The target was a DUF3081 domain-containing protein from Kangiella: MSTDIDIRQALRVFQIIVEQGERRGNRHYFKGIYATSGFDGYDVELTDEKVTLSIYFHSRFDLGYKNQLDKEAFLDRIAKIDALRKSKASE

The starting binder was an antibody Fv: VH: QVQLVQSGAEVKKPGSSVKVSCKASGYDFSLYSISWVRQAPGQGLEYLGIIILVTNKSNYNEKFKGRVTITADKSTSTAYMELSSLRSEDTAVYYCARSGFHWLSGDEYFDVWGQGTMVTVSS VL: DVVMTQSPLSLPVTLGQPASISCRSSQSLLDSDGDTYLYWFQQRPGQSPRRLIYKASNRDSGVPDRFSGSGSGTDFTLKISRVEAEDVGVYYCMQGLQKVYTFGQGTKLEIK

This is the structural model for those sequences.
């Protein structure tokens, strides 16, 4: 893989958004990220509407973005949302 | 230690429904999937379907689509399989098994199995 | 669906002798990630299935080293170098490449 994406982290964040976020149509929203899944449940999408991470069956993924700054901001947001889980678990 | 513990044996009449539970412990239930497999007496293994806990969506073997419903309750770490319109041919041991949602590697596919639940359908 | 075909379906073996079970898939189980999604299970009499081998050749923890898996593409083999009495049971291959997981018919291993 030429791009180092932490897929486990993204899936944890997907769960956080679906469980703690606000339902908006067929998506859930939490702290700047929308989450949705494919009809059969294997495909996962996370997006801040500038960057889209799509995760598919057997480790394939696509990361759609226009520039490096947008990508970095998106990944930083993902990491920050994931960190909320660890903070609550340690209580 | 990772464990899957299933509900007890059931005897059912034709036309009724059965719901088998599968309680998970020893791992983060919400990051995995639970698959259901059955085995008729003296026969091989037959895949029924899966619930993917990350997305909370189920996917079924077409043979059983329409009769099988697979659900889960994350608060109790328990998966359920319900089979409706039972026939004598549905007499089997029903197993739950952990299928990894770790599809990056597939190392956790069917790595842990429940003890099985005998469902007997007789008139 | 991917069809999994095992041979033989019945395998009588003398204690201490090697055993070999073949599994063939209707399509390649090699994924673009470089992994081969073929799995082997053992079911002892009266017990739940137990995974022995994952991704064609990786032995699970606690599985004796007399068990080995090999093969690629569509042809796979489970070998037992020296059969012991505790190895009696039915052995299944399974593919995990396609979403609807499918099993071979099973190979019943018996001591003759």
């Amino acid at each position: 893989m030429s791009t180092d994406i932490d897929i486990r982290q993204a899936l944890r964040v997907f769960q956080i958004i679906v469980e703690q976020g606000e339902r908006r149509g067929n998506r859930h929203y939490f702290k700047g990220i929308y989450a949705t899944s494919g009809f059969d449940g294997y495909d996962v999408e996370l997006t801040d509407e500038k960057v889209t991470l799509s995760i598919y069956f057997h480790s394939r993924f696509d990361l759609g973005y226009k520039n490096q700054l947008d990508k970095e901001a998106f990944l930083d947001r993902i990491a920050k949302i994931d960190a909320l889980r660890k903070s609550k678990a340690s209580e | 230690q990772v464990q899957l513990v299933q509900s007890g044996a059931e005897v059912k009449k034709p036309g009724s429904s059965v719901k088998v539970s599968c309680k998970a412990s020893g791992y983060d239930f919400s990051l995995y999937s639970i698959s259901w497999v059955r085995q008729a007496p003296g026969q091989g293994l037959e895949y029924l379907g899966i619930i993917i806990l990350v997305t909370n969506k189920s996917n079924y073997n077409e043979k059983f689509k329409g009769r099988v419903t697979i659900t889960a309750d994350k608060s109790t770490s328990t998966a359920y399989m319900e089979l409706s319109s039972l026939r004598s041919e549905d007499t089997a041991v029903y197993y739950c098994a952990r299928s990894g949602f770790h599809w990056l590697s597939g190392d956790e596919y069917f790595d842990v199995w429940g003890q099985g639940t005998m469902v007997t359908v007789s008139s | 669906d991917v069809v999994m075909t095992q041979s033989p379906l019945s395998l009588p073996v003398t204690l201490g002798q090697p055993a070999s079970i073949s599994c063939r898939s209707s399509q390649s189980l090699l994924d673009s990630d470089g992994d081969t999604y073929l799995y082997w299970f053992q079911q002892r009499p009266g017990q739940s299935p137990r995974r022995l081998i994952y991704k064609a050749s990786n032995r699970d923890s606690g599985v004796p080293d007399r068990f080995s898996g090999s093969g690629s593409g569509t042809d796979f083999t489970l070998k037992i170098s020296r059969v012991e009495a505790e190895d009696v049971g039915v052995y299944y291959c399974m593919q995990g490449l396609q979403k609807v997981y499918t099993f071979g018919q099973g190979t019943k291993l018996e001591i003759k």

The site combined a helical face (Arg8, Leu11, Phe14, Gln15), a loop carrying Asp40, Gly41 and Tyr42, and the stretch from Ile55 to Ser59. CDR-H2 lay against Phe14 and the loop, CDR-H3 reached from Arg8 to Ser59, and the light chain gathered mainly around His58.

Binder residues carry H: or L: for the heavy or light chain, target residues have no prefix, and numbering is sequential along each chain. Every structure and binding effect here was computed, not measured.

Trial 1, H:W103F, gave a better predicted binder. The tryptophan in CDR-H3 had rested against Phe57, whereas phenylalanine reached both Phe57 and Tyr42, and neighbouring H:Leu104 picked up Arg8. The smaller ring probably fitted this aromatic patch more easily. This design became the parent sequence, the running best on which further swaps were made.

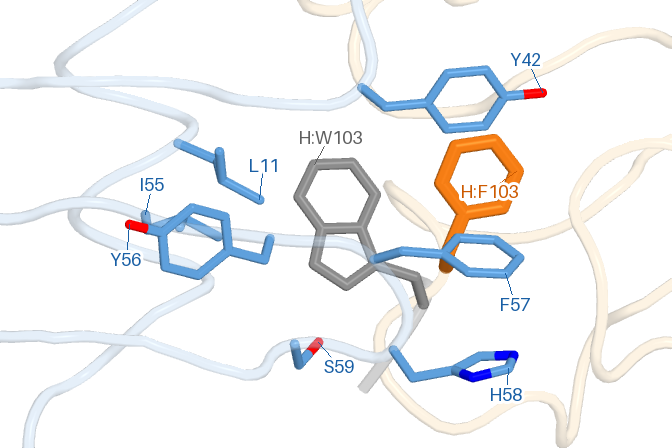
H:W103F near Tyr42, Phe57 and His58, with the old side chain gray, the new one orange and target residues blue. Only one of the repeated predictions is pictured each time, with dashes for its possible hydrogen bonds; only those that persist from model to model count as bonds in the text.

In trial 2, H:T55L came out far behind in the prediction. This CDR-H2 threonine had touched Phe14, Ser37 and Gly41 and hydrogen-bonded to the Gly41 backbone. Leucine is bulkier and cannot make that bond, a plausible cause, although the variant could not be reliably placed on the target.

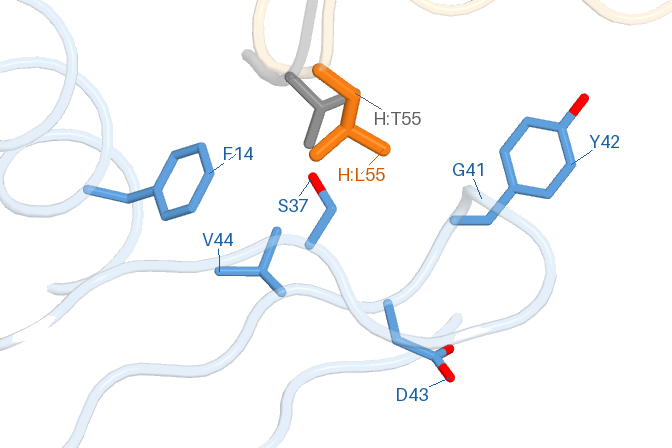
H:T55L beside Phe14, Ser37 and Gly41.

Trial 3 tried H:I52N, also in CDR-H2, and produced a much poorer predicted binder. Isoleucine had lain against Gly41 and Tyr42, while asparagine only grazed Gly41. New CDR-H3 contacts did not compensate, suggesting that nonpolar cover for the Tyr42 ring mattered.

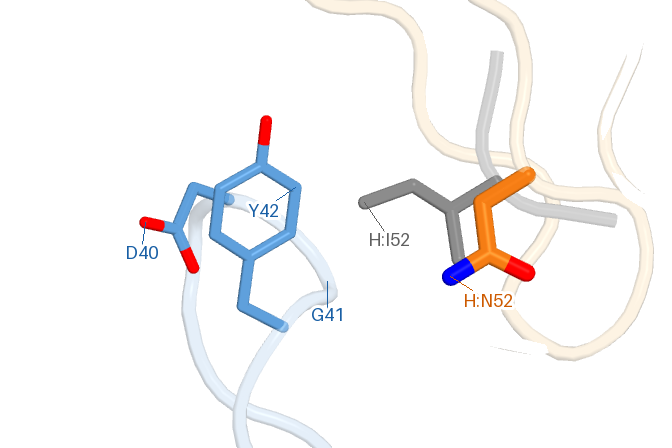
H:I52N next to Asp40, Gly41 and Tyr42.

Trial 4 paired H:N59F with H:F103Y and fell behind in the prediction. H:Phe59 in CDR-H2 still touched Asp40 and Tyr42 but lacked asparagine's hydrogen bond to the Asp40 backbone. H:Tyr103 gained Leu11 and a bond to the Tyr42 backbone while giving up Phe57. Either loss could have been responsible.

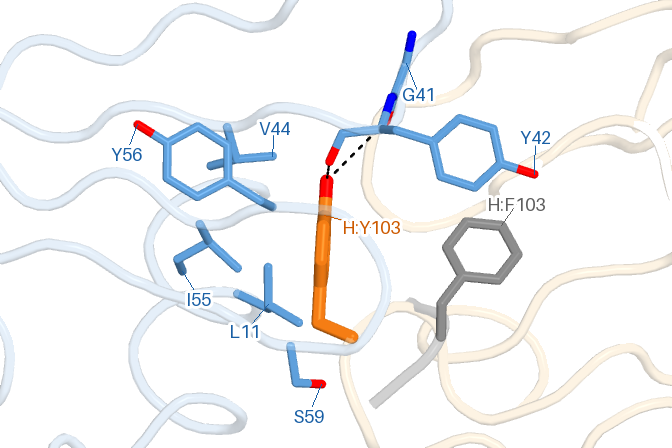
H:F103Y among Leu11, Tyr42, Val44 and Ile55.

H:T55V, in trial 5, made a poorer predicted binder. Valine has nearly the shape of threonine and kept the contacts with Phe14, Ser37 and Gly41, but it had no hydroxyl for the Gly41 backbone. That points to the hydrogen bond as valuable, though adjacent H:Val54 also slipped off Phe14.

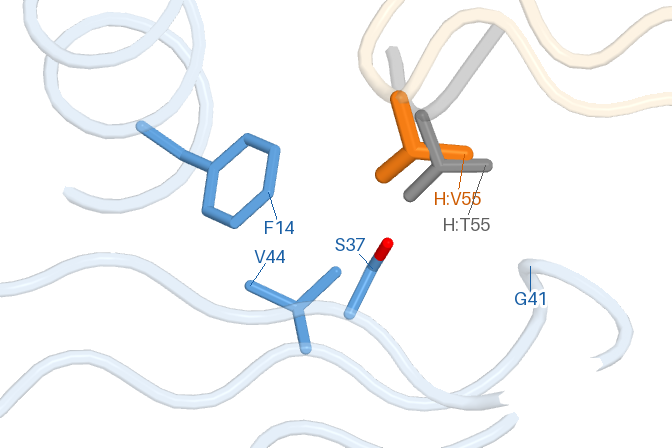
H:T55V with Phe14, Ser37, Gly41 and Val44.

With H:I52W in trial 6, the design landed far behind in the prediction. Tryptophan met Gly41 and Tyr42 as isoleucine had, but H:Asn59 lost its packing against Asp40 and Tyr42. The large ring may have crowded its neighbour, so this position seemed to need the right size as well as hydrophobicity.

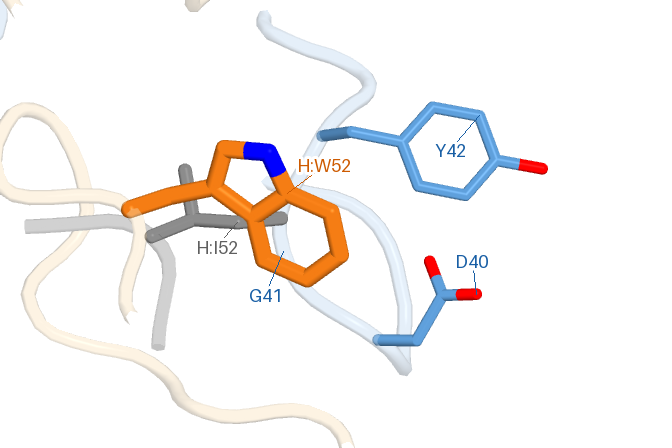
H:I52W alongside Asp40, Gly41 and Tyr42.

Trial 7 combined H:V54I and L:Y101R and came out ahead in the prediction. In CDR-H2, isoleucine kept valine's contact with Phe14 and, being one carbon larger, also reached Leu11. In CDR-L3, arginine only brushed Phe57, as tyrosine had. Meanwhile H:His102 gained Tyr42 and Val44, and H:Leu104 gained Leu11. Fuller hydrophobic packing is a reasonable explanation, but neither swap was tested alone. Both entered the parent sequence.

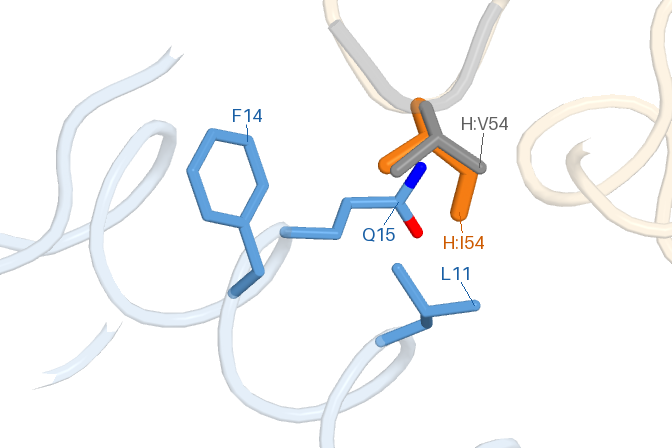
H:V54I facing Leu11, Phe14 and Gln15.

Trial 8, L:D33N in CDR-L1, left the prediction essentially unchanged. Aspartate had scarcely met His58, whereas asparagine hydrogen-bonded to its backbone, and the L:Leu97 backbone also gained a bond to His58. Such bonds may only repay the cost of displacing water. The swap was not kept.

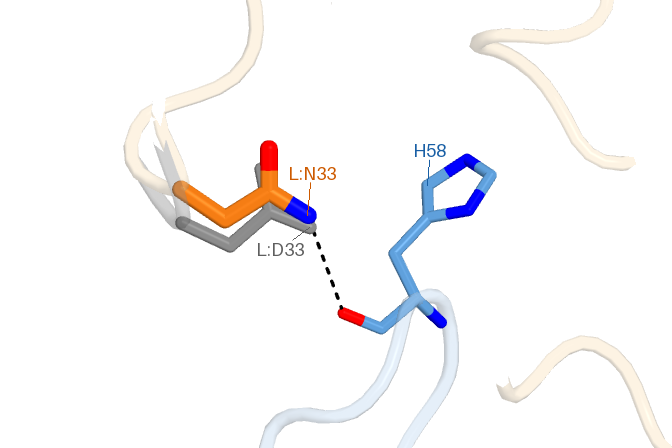
L:D33N beside His58.

A better predicted binder emerged from H:H102G in trial 9. This CDR-H3 histidine had touched Leu11, Tyr42 and Val44 and bonded to the Tyr42 backbone. Glycine made no lasting contact, and H:Leu104 lost a backbone bond to Ser59, but H:Phe103 now reached Leu11, Val44 and Ile55. Removing the side chain may have given the loop room or flexibility to settle differently into this hydrophobic patch. The swap joined the parent sequence.

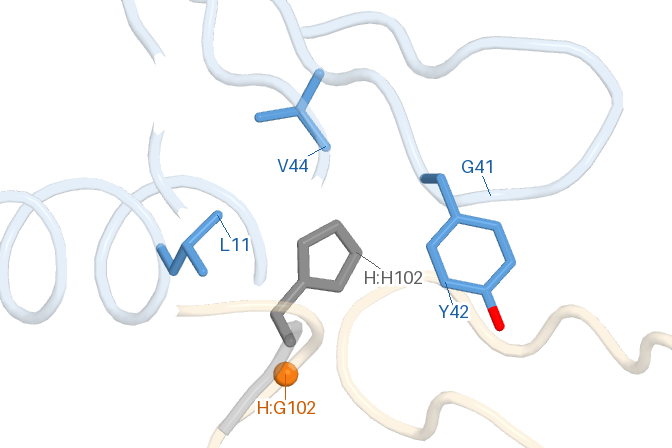
H:H102G near Leu11, Tyr42 and Val44.

Trial 10 brought H:F101E together with L:L97T, and the result was a much poorer predicted binder. The CDR-H3 phenylalanine had leaned on Arg8 and Leu11, while glutamate merely skimmed Tyr42 and Phe57. In CDR-L3, L:Thr97 lacked the earlier backbone bond to His58, and other residues lost contacts with Gln15 and Ser59. A charge beside Leu11 may have shifted the whole binder, but the two swaps could not be judged separately.

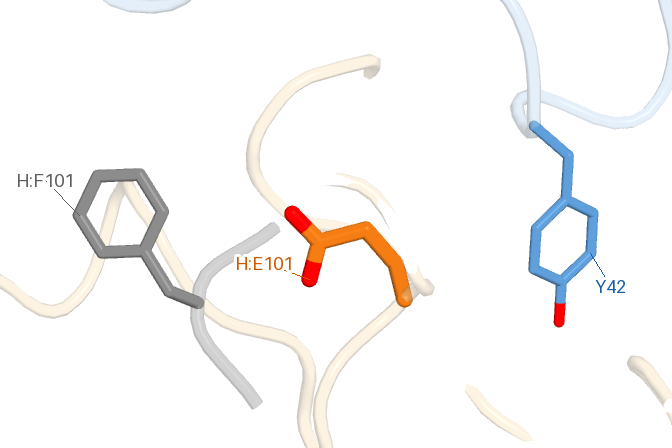
H:F101E near Tyr42, with the old binder laid onto the new pose.

In trial 11, the CDR-H1 swaps H:S30R and H:L31Y finished about level with the parent sequence in the prediction. Arginine kept the backbone bond to Gln15 but not serine's side-chain bond, and tyrosine added Gln15 to leucine's contact with Arg12. CDR-H3 also lost hydrogen bonds to His58, so gains and losses may have cancelled. Neither swap was carried forward.

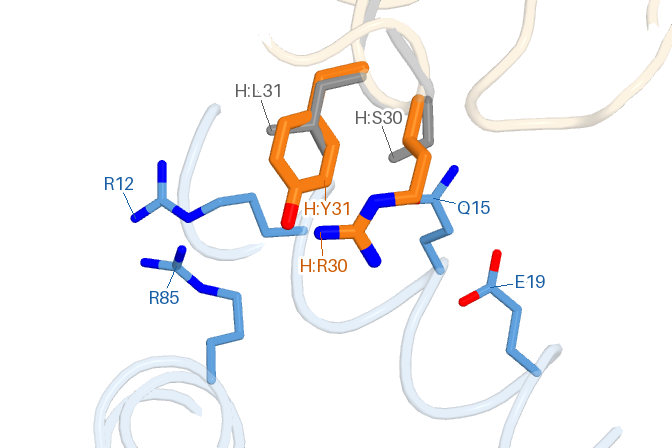
H:S30R and H:L31Y with Arg12, Gln15 and Glu19.

L:K99I put trial 12 behind in the prediction. Isoleucine preserved this CDR-L3 lysine's packing against Tyr42 and Phe57 but could not replace its salt bridge to Asp40, and H:Asn59 lost its bond to the Asp40 backbone too. Lysine probably suited the spot because it offers a hydrocarbon stem to the rings and a positive tip to the acid.

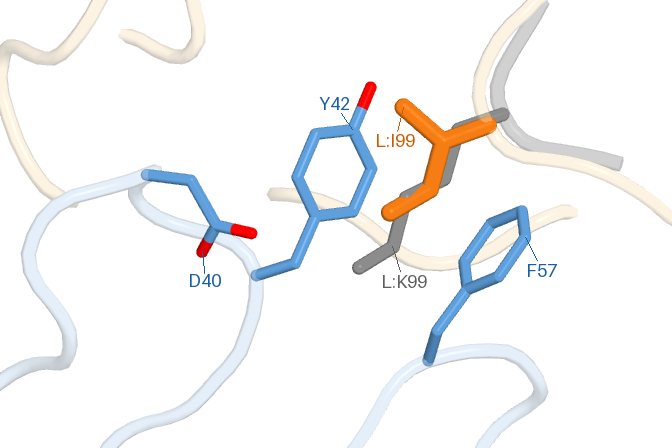
L:K99I among Asp40, Tyr42 and Phe57.

Trial 13, H:T55Y plus H:F101K, yielded a far poorer predicted binder. It put a large ring where threonine had bonded to Gly41, and a positive charge where phenylalanine had touched Arg8 and Leu11. Crowding and charge repulsion were both possible, but the modelled complex was too uncertain to show either.

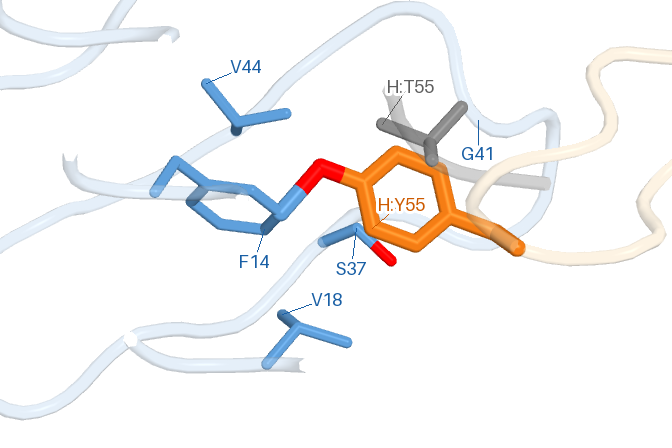
H:T55Y near Phe14, Val18, Ser37 and Gly41.

The prediction hardly moved for H:S30Q in trial 14. Serine had hydrogen-bonded to Gln15 through backbone and side chain, while glutamine simply rested against it. Those bonds apparently offered little net advantage, and the parent sequence stayed as it was.

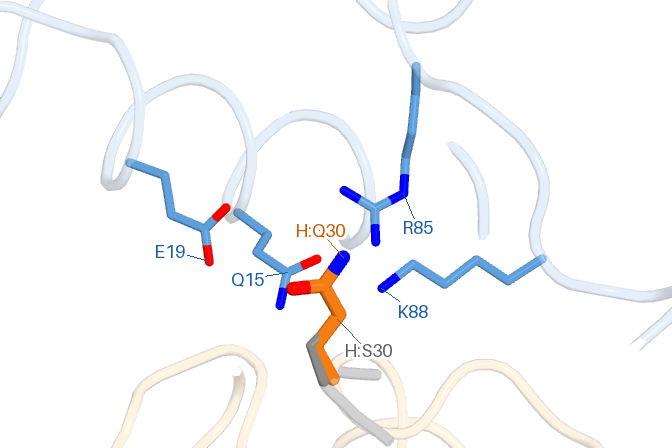
H:S30Q with Gln15, Glu19, Arg85 and Lys88.

Trial 15 joined H:Y32W to H:F103S and came out roughly even in the prediction. In CDR-H1, tryptophan only grazed Arg8, like tyrosine before it. H:Ser103 kept just faint contact with the patch that phenylalanine had covered and lost the backbone bond to His58. H:Leu104 took up such a bond while shedding its own packing, and L:Arg101 settled against Phe57. The contacts did not explain why so much lost packing cost so little. Neither swap was kept.

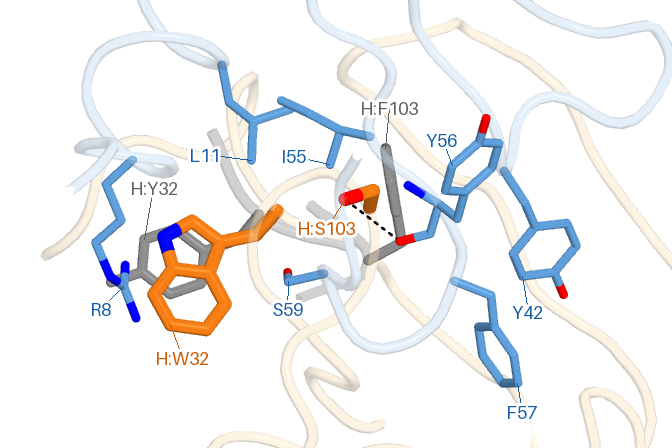
H:Y32W and H:F103S with Arg8, Leu11, Tyr42 and Phe57.

Trial 16, H:S30N, was neither a better nor a poorer predicted binder. Asparagine lost serine's bonds to Gln15 and hardly reached it, again suggesting a tolerant position. Serine stayed.

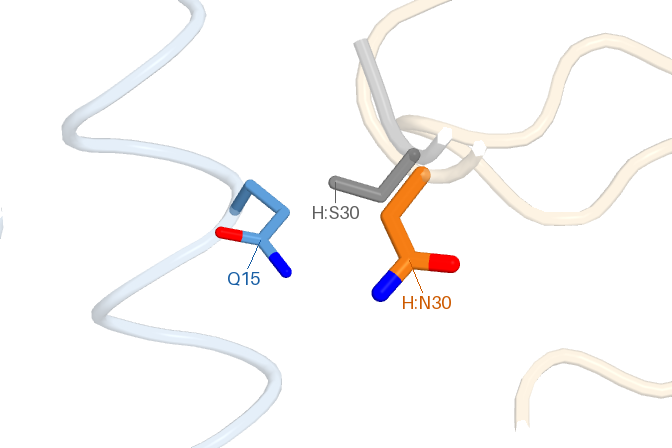
H:S30N beside Gln15.

The best design overall came from trial 9 and carried H:V54I, H:H102G, H:W103F and L:Y101R. It was a far better predicted binder than the start, with a confidently modelled interface.

Its sequence was: VH: QVQLVQSGAEVKKPGSSVKVSCKASGYDFSLYSISWVRQAPGQGLEYLGIIILITNKSNYNEKFKGRVTITADKSTSTAYMELSSLRSEDTAVYYCARSGFGFLSGDEYFDVWGQGTMVTVSS VL: DVVMTQSPLSLPVTLGQPASISCRSSQSLLDSDGDTYLYWFQQRPGQSPRRLIYKASNRDSGVPDRFSGSGSGTDFTLKISRVEAEDVGVYYCMQGLQKVRTFGQGTKLEIK

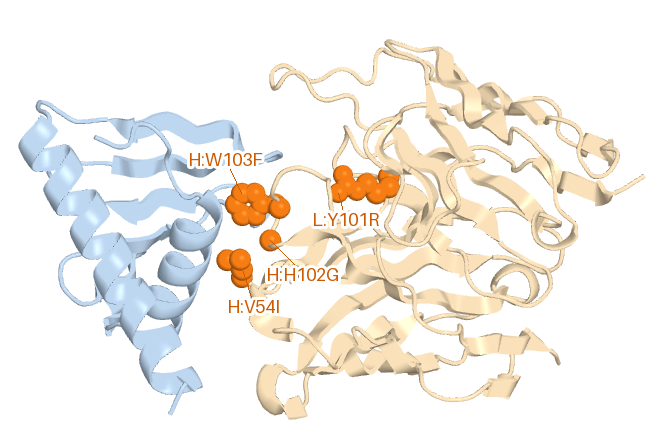
The whole final complex, with the target pale blue, the binder pale orange and the side chains that differ from the start as orange spheres.

For this target, the predictions favored well-fitted hydrophobic side chains over Leu11, Phe14, Tyr42 and Phe57. That meant a medium-sized aliphatic residue like H:Ile52, and the tiny H:Gly102 beside H:Phe103. Phenylalanine beat tryptophan there, although serine was tolerated in a paired swap. H:Ile54 and H:Phe101 covered the helix, with support only from paired swaps. At the Asp40 loop, the predictions favored specific polar partners: the small hydroxyl-bearing H:Thr55 for the Gly41 backbone, the long, positive L:Lys99 for Asp40, and possibly H:Asn59. H:Tyr109 and the light chain held His58, while H:Glu108 and H:Lys74 formed untested salt bridges to Arg8 and Glu19.

Swaps in CDR-H1 and at L:Asp33 made little predicted difference. The changes to avoid, by these predictions, were a polar or oversized replacement for H:Ile52, a purely nonpolar or bulky one for H:Thr55, loss of the charge at L:Lys99 and, less certainly, a charged residue in place of H:Phe101.